# Side-chain choices in a minibinder for a GIY-YIG protein

The target was a GIY-YIG domain-containing protein, possibly just one domain of it: MTAAVYMLRCADGSYYVGSTSAEDRERRLLEHQSGAYRGYTYSRRPVELVWSEEFDRLTDAYAAEHQIKGWSRAKKEALIRGDWAAIRELAKRR

The starting design was an 85-residue minibinder: MTLSPEERAERAARVARRIKELQRRFRAAHRRVVEAQERGEATAEDLAALRRIRDGLDEVVEQSTDPKAWIMFAVYADEIDRLEQ

The two are predicted to dock like this:
């Protein structure tokens, strides 16, 4: 079984990071967009899928979700662009 | 000169296998660190192993075409920083 990690850009410009099984990703996105979830994204609709990746290992997906959720805005935006050099540099600034 | 298509495919496969091997070693060493922390035991040797594995990944990840390899490298680097806090 595979899992997808995804990032939504909310109406207020903030980012939401979540995970779901890969086969449920489309349904989960519709639920965020329709307001079926009352959490973070409900009051910040409309939302836009701006990044997604499928992971073969569920534990990799969960680890990625956990860490990416805590990334700075700059690092999240580098992820959206696929700018790995920027992500490396932001991780190494110390 | 440039590599043939077959040579590029062979190098890509070798890079992917190397990354998967390093990721397996990272997961094993990470488990030992977490278990040792839960028991209040020394973690320095296993933390050093995590850093060496991260450095090995850093050397090869640029050769990967798989975005997941880049993502997991960044995730692992962040996790080492967290464990050392």
């Amino acid at each position: 079984m595979t899992a997808a990690v995804y990032m939504l850009r909310c109406a207020d410009g903030s980012y939401y990071v979540g995970s779901t099984s890969a086969e449920d990703r489309e349904r989960r996105l519709l639920e965020h967009q329709s307001g079926a979830y009352r959490g973070y994204t409900y009051s910040r609709r409309p939302v836009e899928l701006v990044w997604s990746e499928e992971f073969d290992r569920l534990t990799d997906a969960y680890a990625a979700e956990h860490q990416i959720k805590g990334w700075s805005r700059a690092k999240k935006e580098a992820l959206i662009r696929g700018d790995w050099a920027a992500i490396r540099e932001l991780a190494k600034r110390r | 000169m440039t590599l043939s298509p077959e040579e590029r495919a062979e190098r890509a496969a070798r890079v992917a296998r190397r990354i998967k091997e390093l990721q397996r070693r990272f997961r094993a060493a990470h488990r030992r660190v977490v278990e040792a922390q839960e028991r209040g035991e020394a973690t320095a040797e296993d933390l050093a192993a995590l850093r060496r594995i991260r450095d090995g990944l850093d050397e090869v990840v640029e050769q990967s075409t798989d975005p997941k390899a880049w993502i997991m490298f960044a995730v692992y680097a962040d996790e080492i920083d967290r464990l050392e806090q």

The target site combined a strand surface (Trp51, Glu53, Glu54, Phe55), one helical stretch (Asp60, Ala63, Ala64, Gln67, Ile68) and further helical residues (Leu79, Trp84, Ile87, Arg88), with Arg57 and Trp71 in loops. The binder laid its third helix across this site, while its first two helices supplied charged contacts. Every structure and binding outcome here came from computation rather than experiment.

Each candidate was compared with the parent sequence, the best design up to that point. All swaps were in the binder.

## The charged rim

Candidate 1, R27E+E79A, came out about level in the prediction and was not kept. Binder Glu27, in helix 1, replaced a like-charge encounter with target Arg57 by a salt bridge, but sat near the equally negative target Asp60. In helix 3, binder Ala79 gave up a hydrogen bond to target Gln67. Gains and losses may have cancelled.

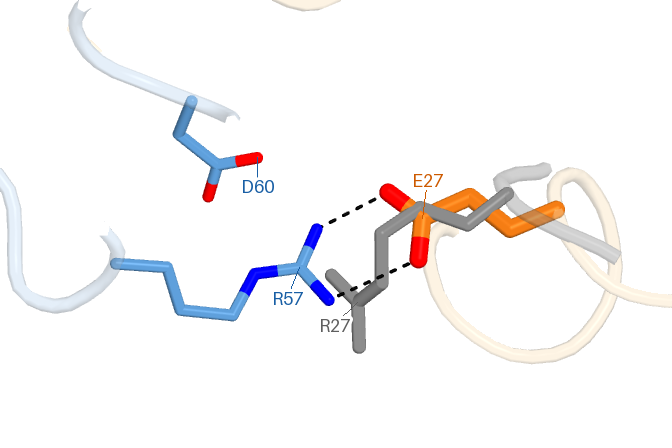
R27E beside target Arg57 and Asp60, with the old side chain gray, the new one orange and target residues blue. Throughout, dashed lines are the polar contacts of just the one model drawn; some don't hold up in repeat predictions, and the text doesn't count them.

Candidate 2, D46E+T65S, left predicted affinity essentially unchanged, and the parent sequence stayed. Both swaps were conservative, and neither position, in helix 2 and the following loop, made steady target contact before or after.

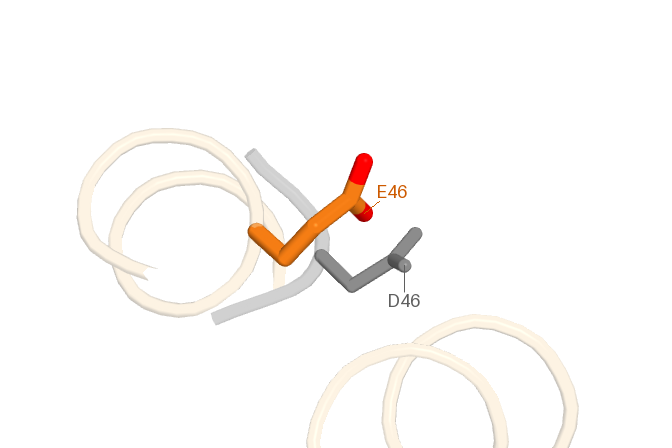
D46E, with no target residue near enough to draw.

## The face of helix 3

Candidate 3, E62D+P67W+K68V, underperformed in silico and was dropped. Binder Asp62 kept the salt bridge to target Arg88. Binder Trp67 reached target Glu53, Gly82 and Trp84, where proline had only grazed Glu53, while binder Val68 retained target Phe55 but lost Glu53. The larger ring brought new contacts without making the combination better.

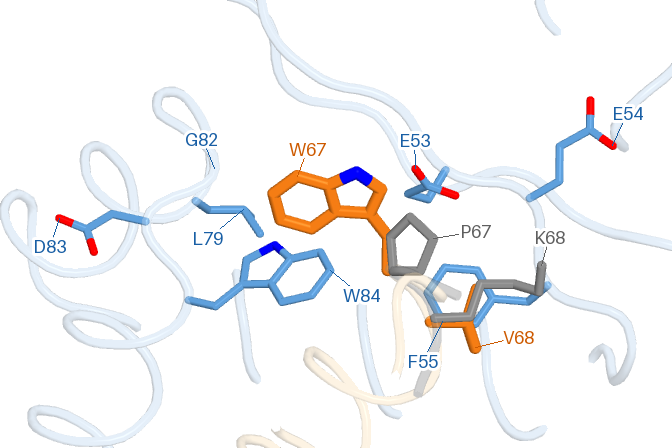
P67W+K68V with target residues including Glu53, Phe55, Gly82 and Trp84.

Candidate 4, R27V+I71R+V75R, was computed to be highly unfavorable and was discarded. No reliable binding pose emerged. Binder Ile71 had rested against target Trp51, Glu53, Phe55 and Leu79, and binder Val75 against target Ala63, Ala64 and Gln67. Burying long, charged arginines on this largely nonpolar surface was probably costly.

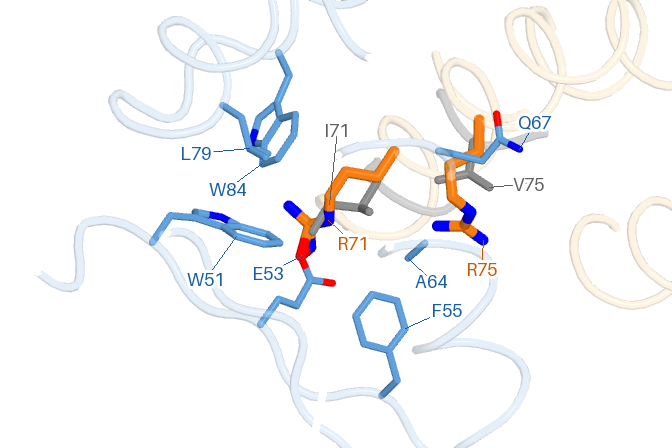
I71R+V75R with target residues including Trp51, Phe55, Ala64 and Gln67.

Candidate 5, P67A+F73L+A74G, came out ahead in the prediction and became the parent sequence. The pose shifted. Binder Ala67 met target Trp84, and binder Gly74 exchanged alanine's contact with target Trp71 for a backbone hydrogen bond to target Gln67. Binder Leu73 had no steady partner. Binder Ile71 now lay against target Trp51, Ala64, Ile68 and Trp71, and binder Thr65 gained a backbone hydrogen bond to target Trp84, although binder Asp58 lost its salt bridges. Smaller side chains may have let the helix settle differently, but no swap was tested alone.

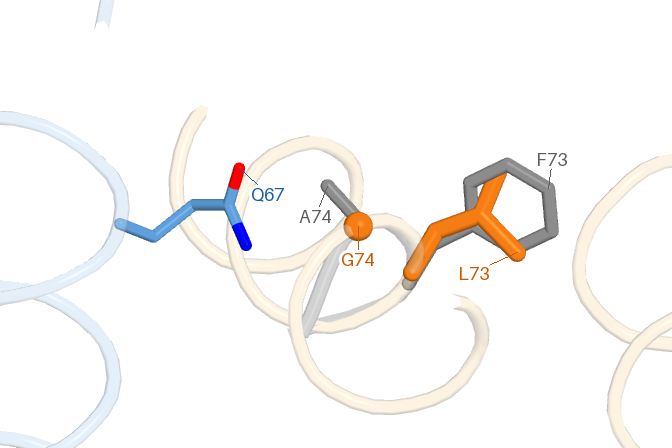
A74G+F73L near target Gln67, with the old binder laid onto the new pose.

## The nonpolar patch and neighboring strand

With candidate 6, E62K+I71M, predicted affinity decreased sharply, so the parent sequence stood. The binder could not be placed with confidence. Flexible methionine may have fitted the nonpolar patch less well than branched isoleucine, and binder Lys62 may have repelled target Arg88, which glutamate had lightly touched.

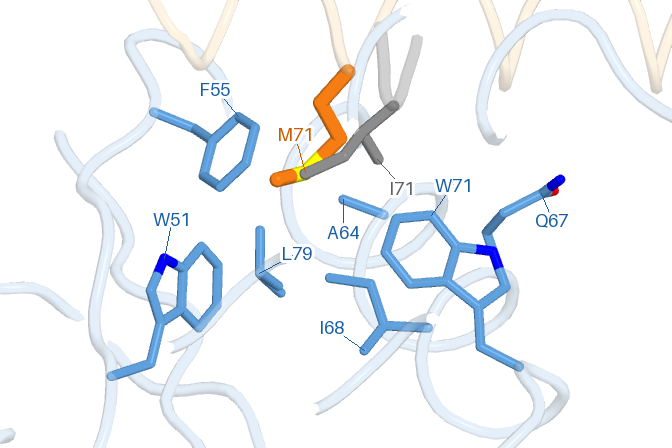
I71M with target residues including Trp51, Ala64, Ile68 and Trp71.

Candidate 7, K68M+I71M, fell far behind in the prediction and was set aside. Its pose was also uncertain. Binder Lys68 had formed a salt bridge with target Glu53 and a hydrogen bond to the backbone of target Glu54, neither possible for a methionine side chain. The recurrence of I71M made it a suspect, without isolating it.

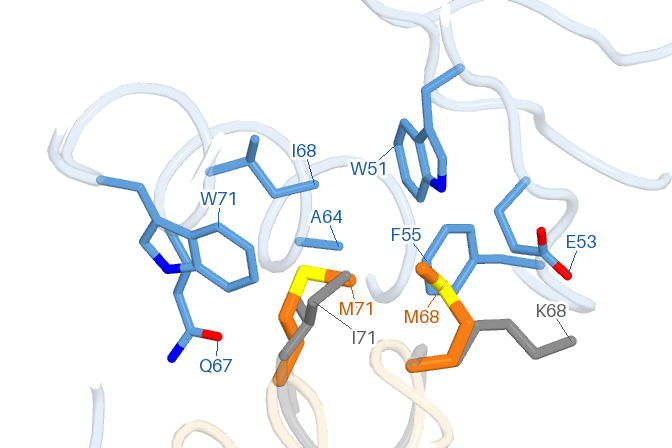
I71M+K68M with target residues including Trp51, Glu53, Phe55 and Ile68.

Candidate 8, R27L+T65V+I71P, underperformed severely in silico and was not retained. No dependable pose was found. Proline lacks the backbone NH that helices use for hydrogen bonding, so it plausibly distorted helix 3 while also removing binder Ile71's packing.

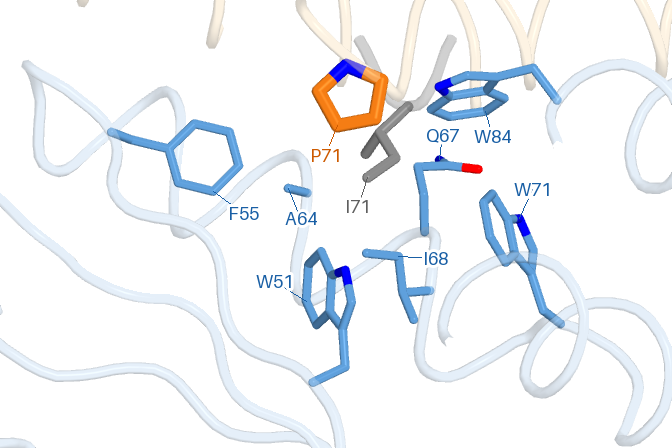
I71P with target residues including Trp51, Ala64, Ile68 and Trp71.

Candidate 9, E62S+K68R, outperformed the parent sequence in silico and replaced it. Binder Arg68 repeated lysine's interactions: packing against target Glu53 and Phe55, the Glu53 salt bridge and the bond to the Glu54 backbone. Binder Ser62, like glutamate, only brushed target Arg88. Arginine's broad guanidinium group may offer better bonding geometry, but the contacts did not explain the gain.

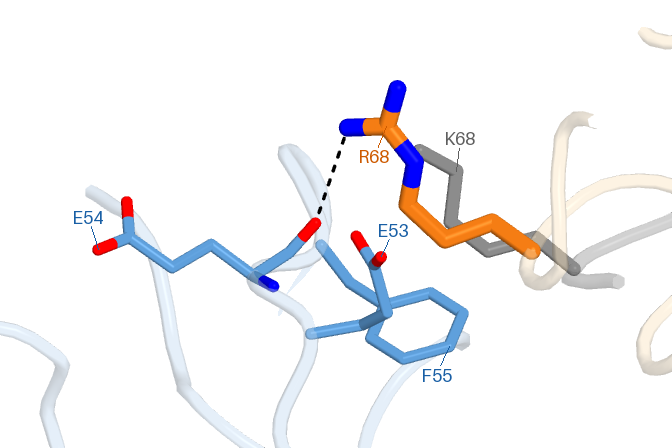
K68R beside target Glu53, Glu54 and Phe55.

Candidate 10, S62Y+I71Y, was computed to be strongly unfavorable and was rejected. The prediction settled on no trustworthy pose. A bulky tyrosine probably could not fit where binder Ile71 had nestled among target Trp51, Ala64, Ile68 and Trp71, although S62Y may have contributed.

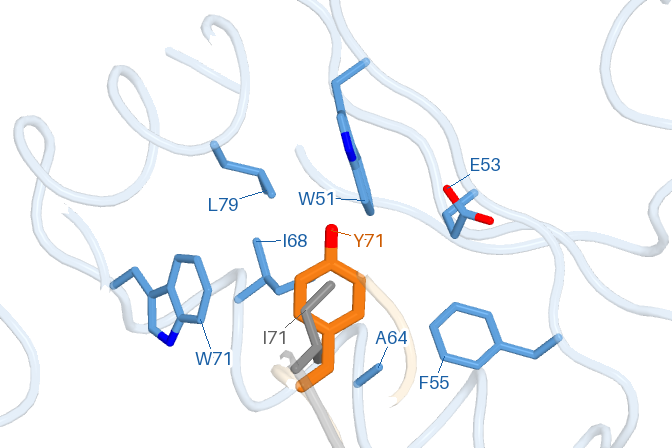
I71Y with target residues including Trp51, Ala64, Ile68 and Trp71.

## Around target Trp84 and Arg88

For candidate 11, A67P+W70A+G74A, predicted affinity decreased, and the swaps were dropped. Binder Trp70 had covered target Trp84 and Arg88, whereas alanine scarcely reached target Trp84 and Ile87. Binder Pro67 still met target Trp84, but binder Ala74 lost the backbone bond to target Gln67. Losing the aromatic surface, reversing two earlier swaps, or both could account for the decline.

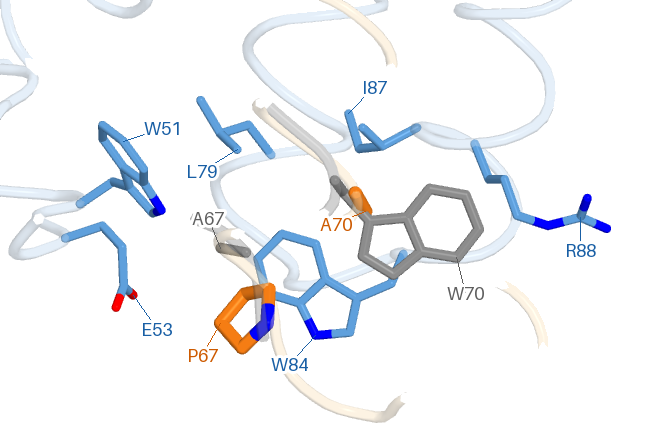
W70A+A67P with target residues including Trp84, Ile87 and Arg88.

Candidate 12, R68A+W70Y+D78L, came out behind in the prediction and was not kept. Binder Ala68 touched target Phe55 but lost arginine's polar links to the strand. Binder Tyr70 hydrogen-bonded to target Arg88 while leaving target Trp84, and binder Leu78 replaced a hydrogen bond to target Gln67 with simple packing. Each swap removed a potentially useful interaction.

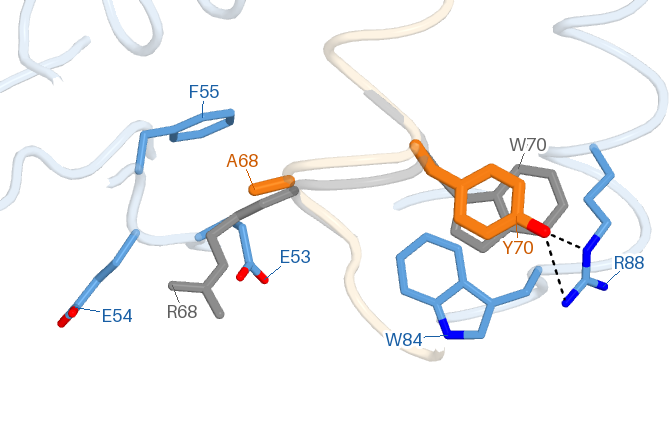
W70Y+R68A with target Glu53, Glu54, Phe55, Trp84 and Arg88.

Candidate 13, R27W+A67L, underperformed by a wide margin in silico and was discarded. Binder Trp27 lost contact with target Arg57. Binder Leu67 reached target Trp51, Leu79, Trp84 and Ile87, yet its neighbor Arg68 lost the salt bridge to target Glu53. Leucine may have acted as a wedge, though these contacts hardly explained so large a drop.

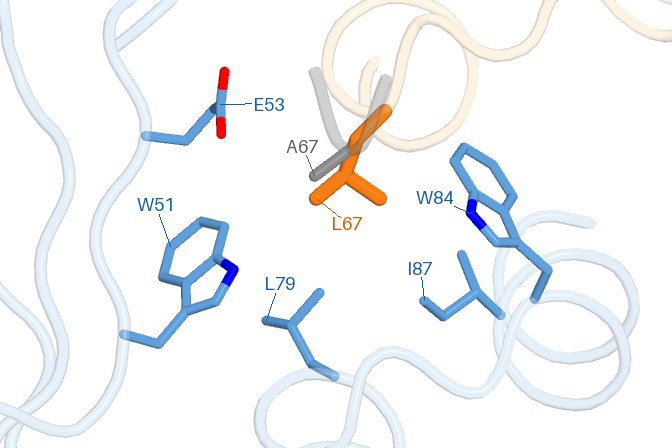
A67L with target Trp51, Glu53, Leu79, Trp84 and Ile87.

## Around target Gln67

Candidate 14, D58A+G74N, was computed to be roughly neutral, leaving the parent sequence in place. Binder Asn74 preserved the backbone bond to target Gln67 and added packing there. Binder Ala58 removed a salt bridge to target Arg88, which had reappeared in the parent sequence, and binder Trp70 also lost touch with that arginine. These changes were perhaps minor or offsetting.

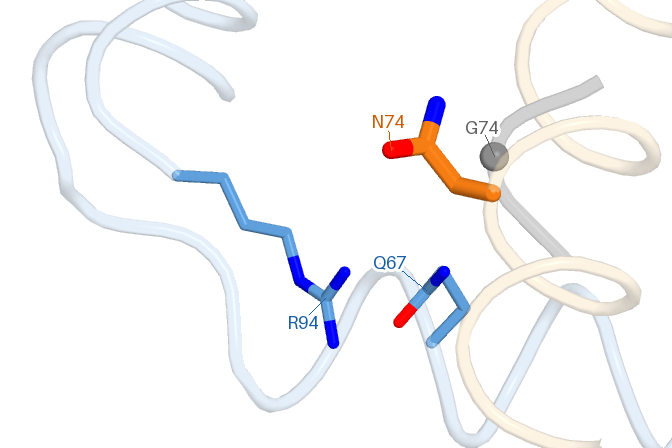
G74N with target Gln67 and Arg94.

With candidate 15, I71V+D78T, predicted affinity increased, and both swaps were carried forward. Binder Val71 kept target Ala64 and Ile68 but released Trp51 and Trp71, while binder Ala67 picked up target Trp51. Binder Thr78 maintained the hydrogen bond to target Gln67 without aspartate's charge. A smaller branched residue may have seated the helix better, or a neutral hydrogen-bond partner may have shed water more easily.

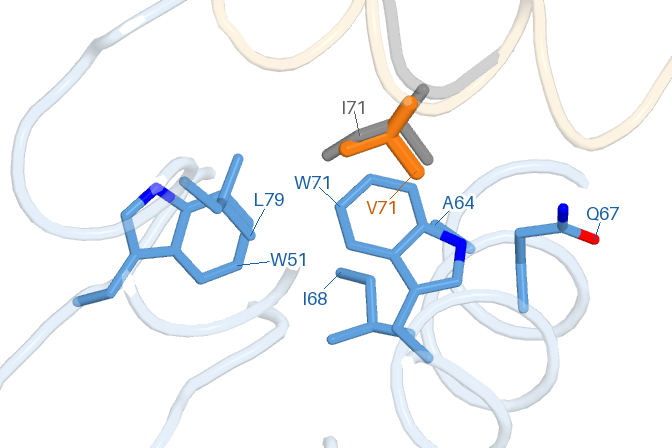
I71V with target residues including Trp51, Ala64, Ile68 and Trp71.

Candidate 16, W70Q+G74Q, was computed to be unfavorable and was not adopted. Binder Gln70 still touched target Trp84 and hydrogen-bonded to target Arg88. Binder Gln74 reached target Trp71 and Ile87 but lost the backbone bond to target Gln67, and binder Arg68 lost its bond to the target Glu54 backbone. The new contacts apparently did not repay these losses.

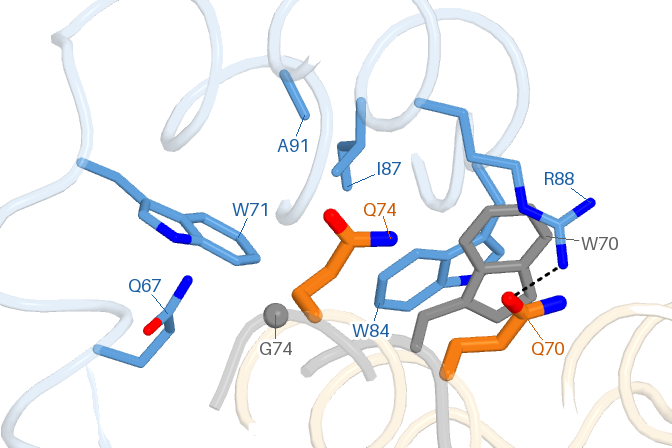
G74Q+W70Q with target residues including Gln67, Trp71, Trp84 and Arg88.

## The whole interface

The best design was candidate 15, carrying E62S+P67A+K68R+I71V+F73L+A74G+D78T. It came out far ahead of the starting design in the prediction, with a confidently modelled interface.

Its sequence was: MTLSPEERAERAARVARRIKELQRRFRAAHRRVVEAQERGEATAEDLAALRRIRDGLDEVVSQSTDARAWVMLGVYATEIDRLEQ

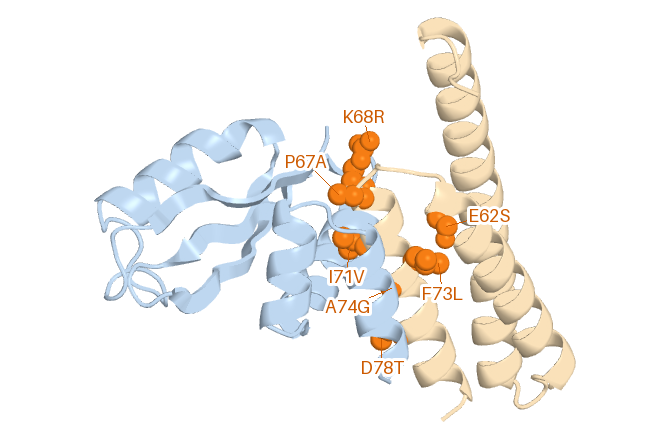
The final complex, with the target pale blue, the binder pale orange and side chains that differ from the start as orange spheres.

The predictions favored an interface carried by binder helix 3, although grouped swaps made each positional preference an inference. At its center they favored a compact, branched, nonpolar residue at binder position 71, valine or isoleucine, against target Ala64 and Ile68. Binder Met72 added packing against target Phe55 and Asp60, and binder Val75 against target Ala63 and Gln67.

Around that center, the favored binder had a small Ala67 beside target Trp51 and Trp84, a positive Arg68 along the target's Glu53 to Phe55 strand, and a broad aromatic Trp70 over target Trp84 and Arg88. It hydrogen-bonded to target Gln67 through binder Thr78 and the backbone at position 74, where glycine served and asparagine appeared tolerable.

The predictions disfavored candidates with arginine, methionine, proline or tyrosine at binder position 71, bulky residues at 67, uncharged residues at 68 or replacements for Trp70. Extra packing was not favored when it came with the loss of polar links to the target strand or to target Gln67.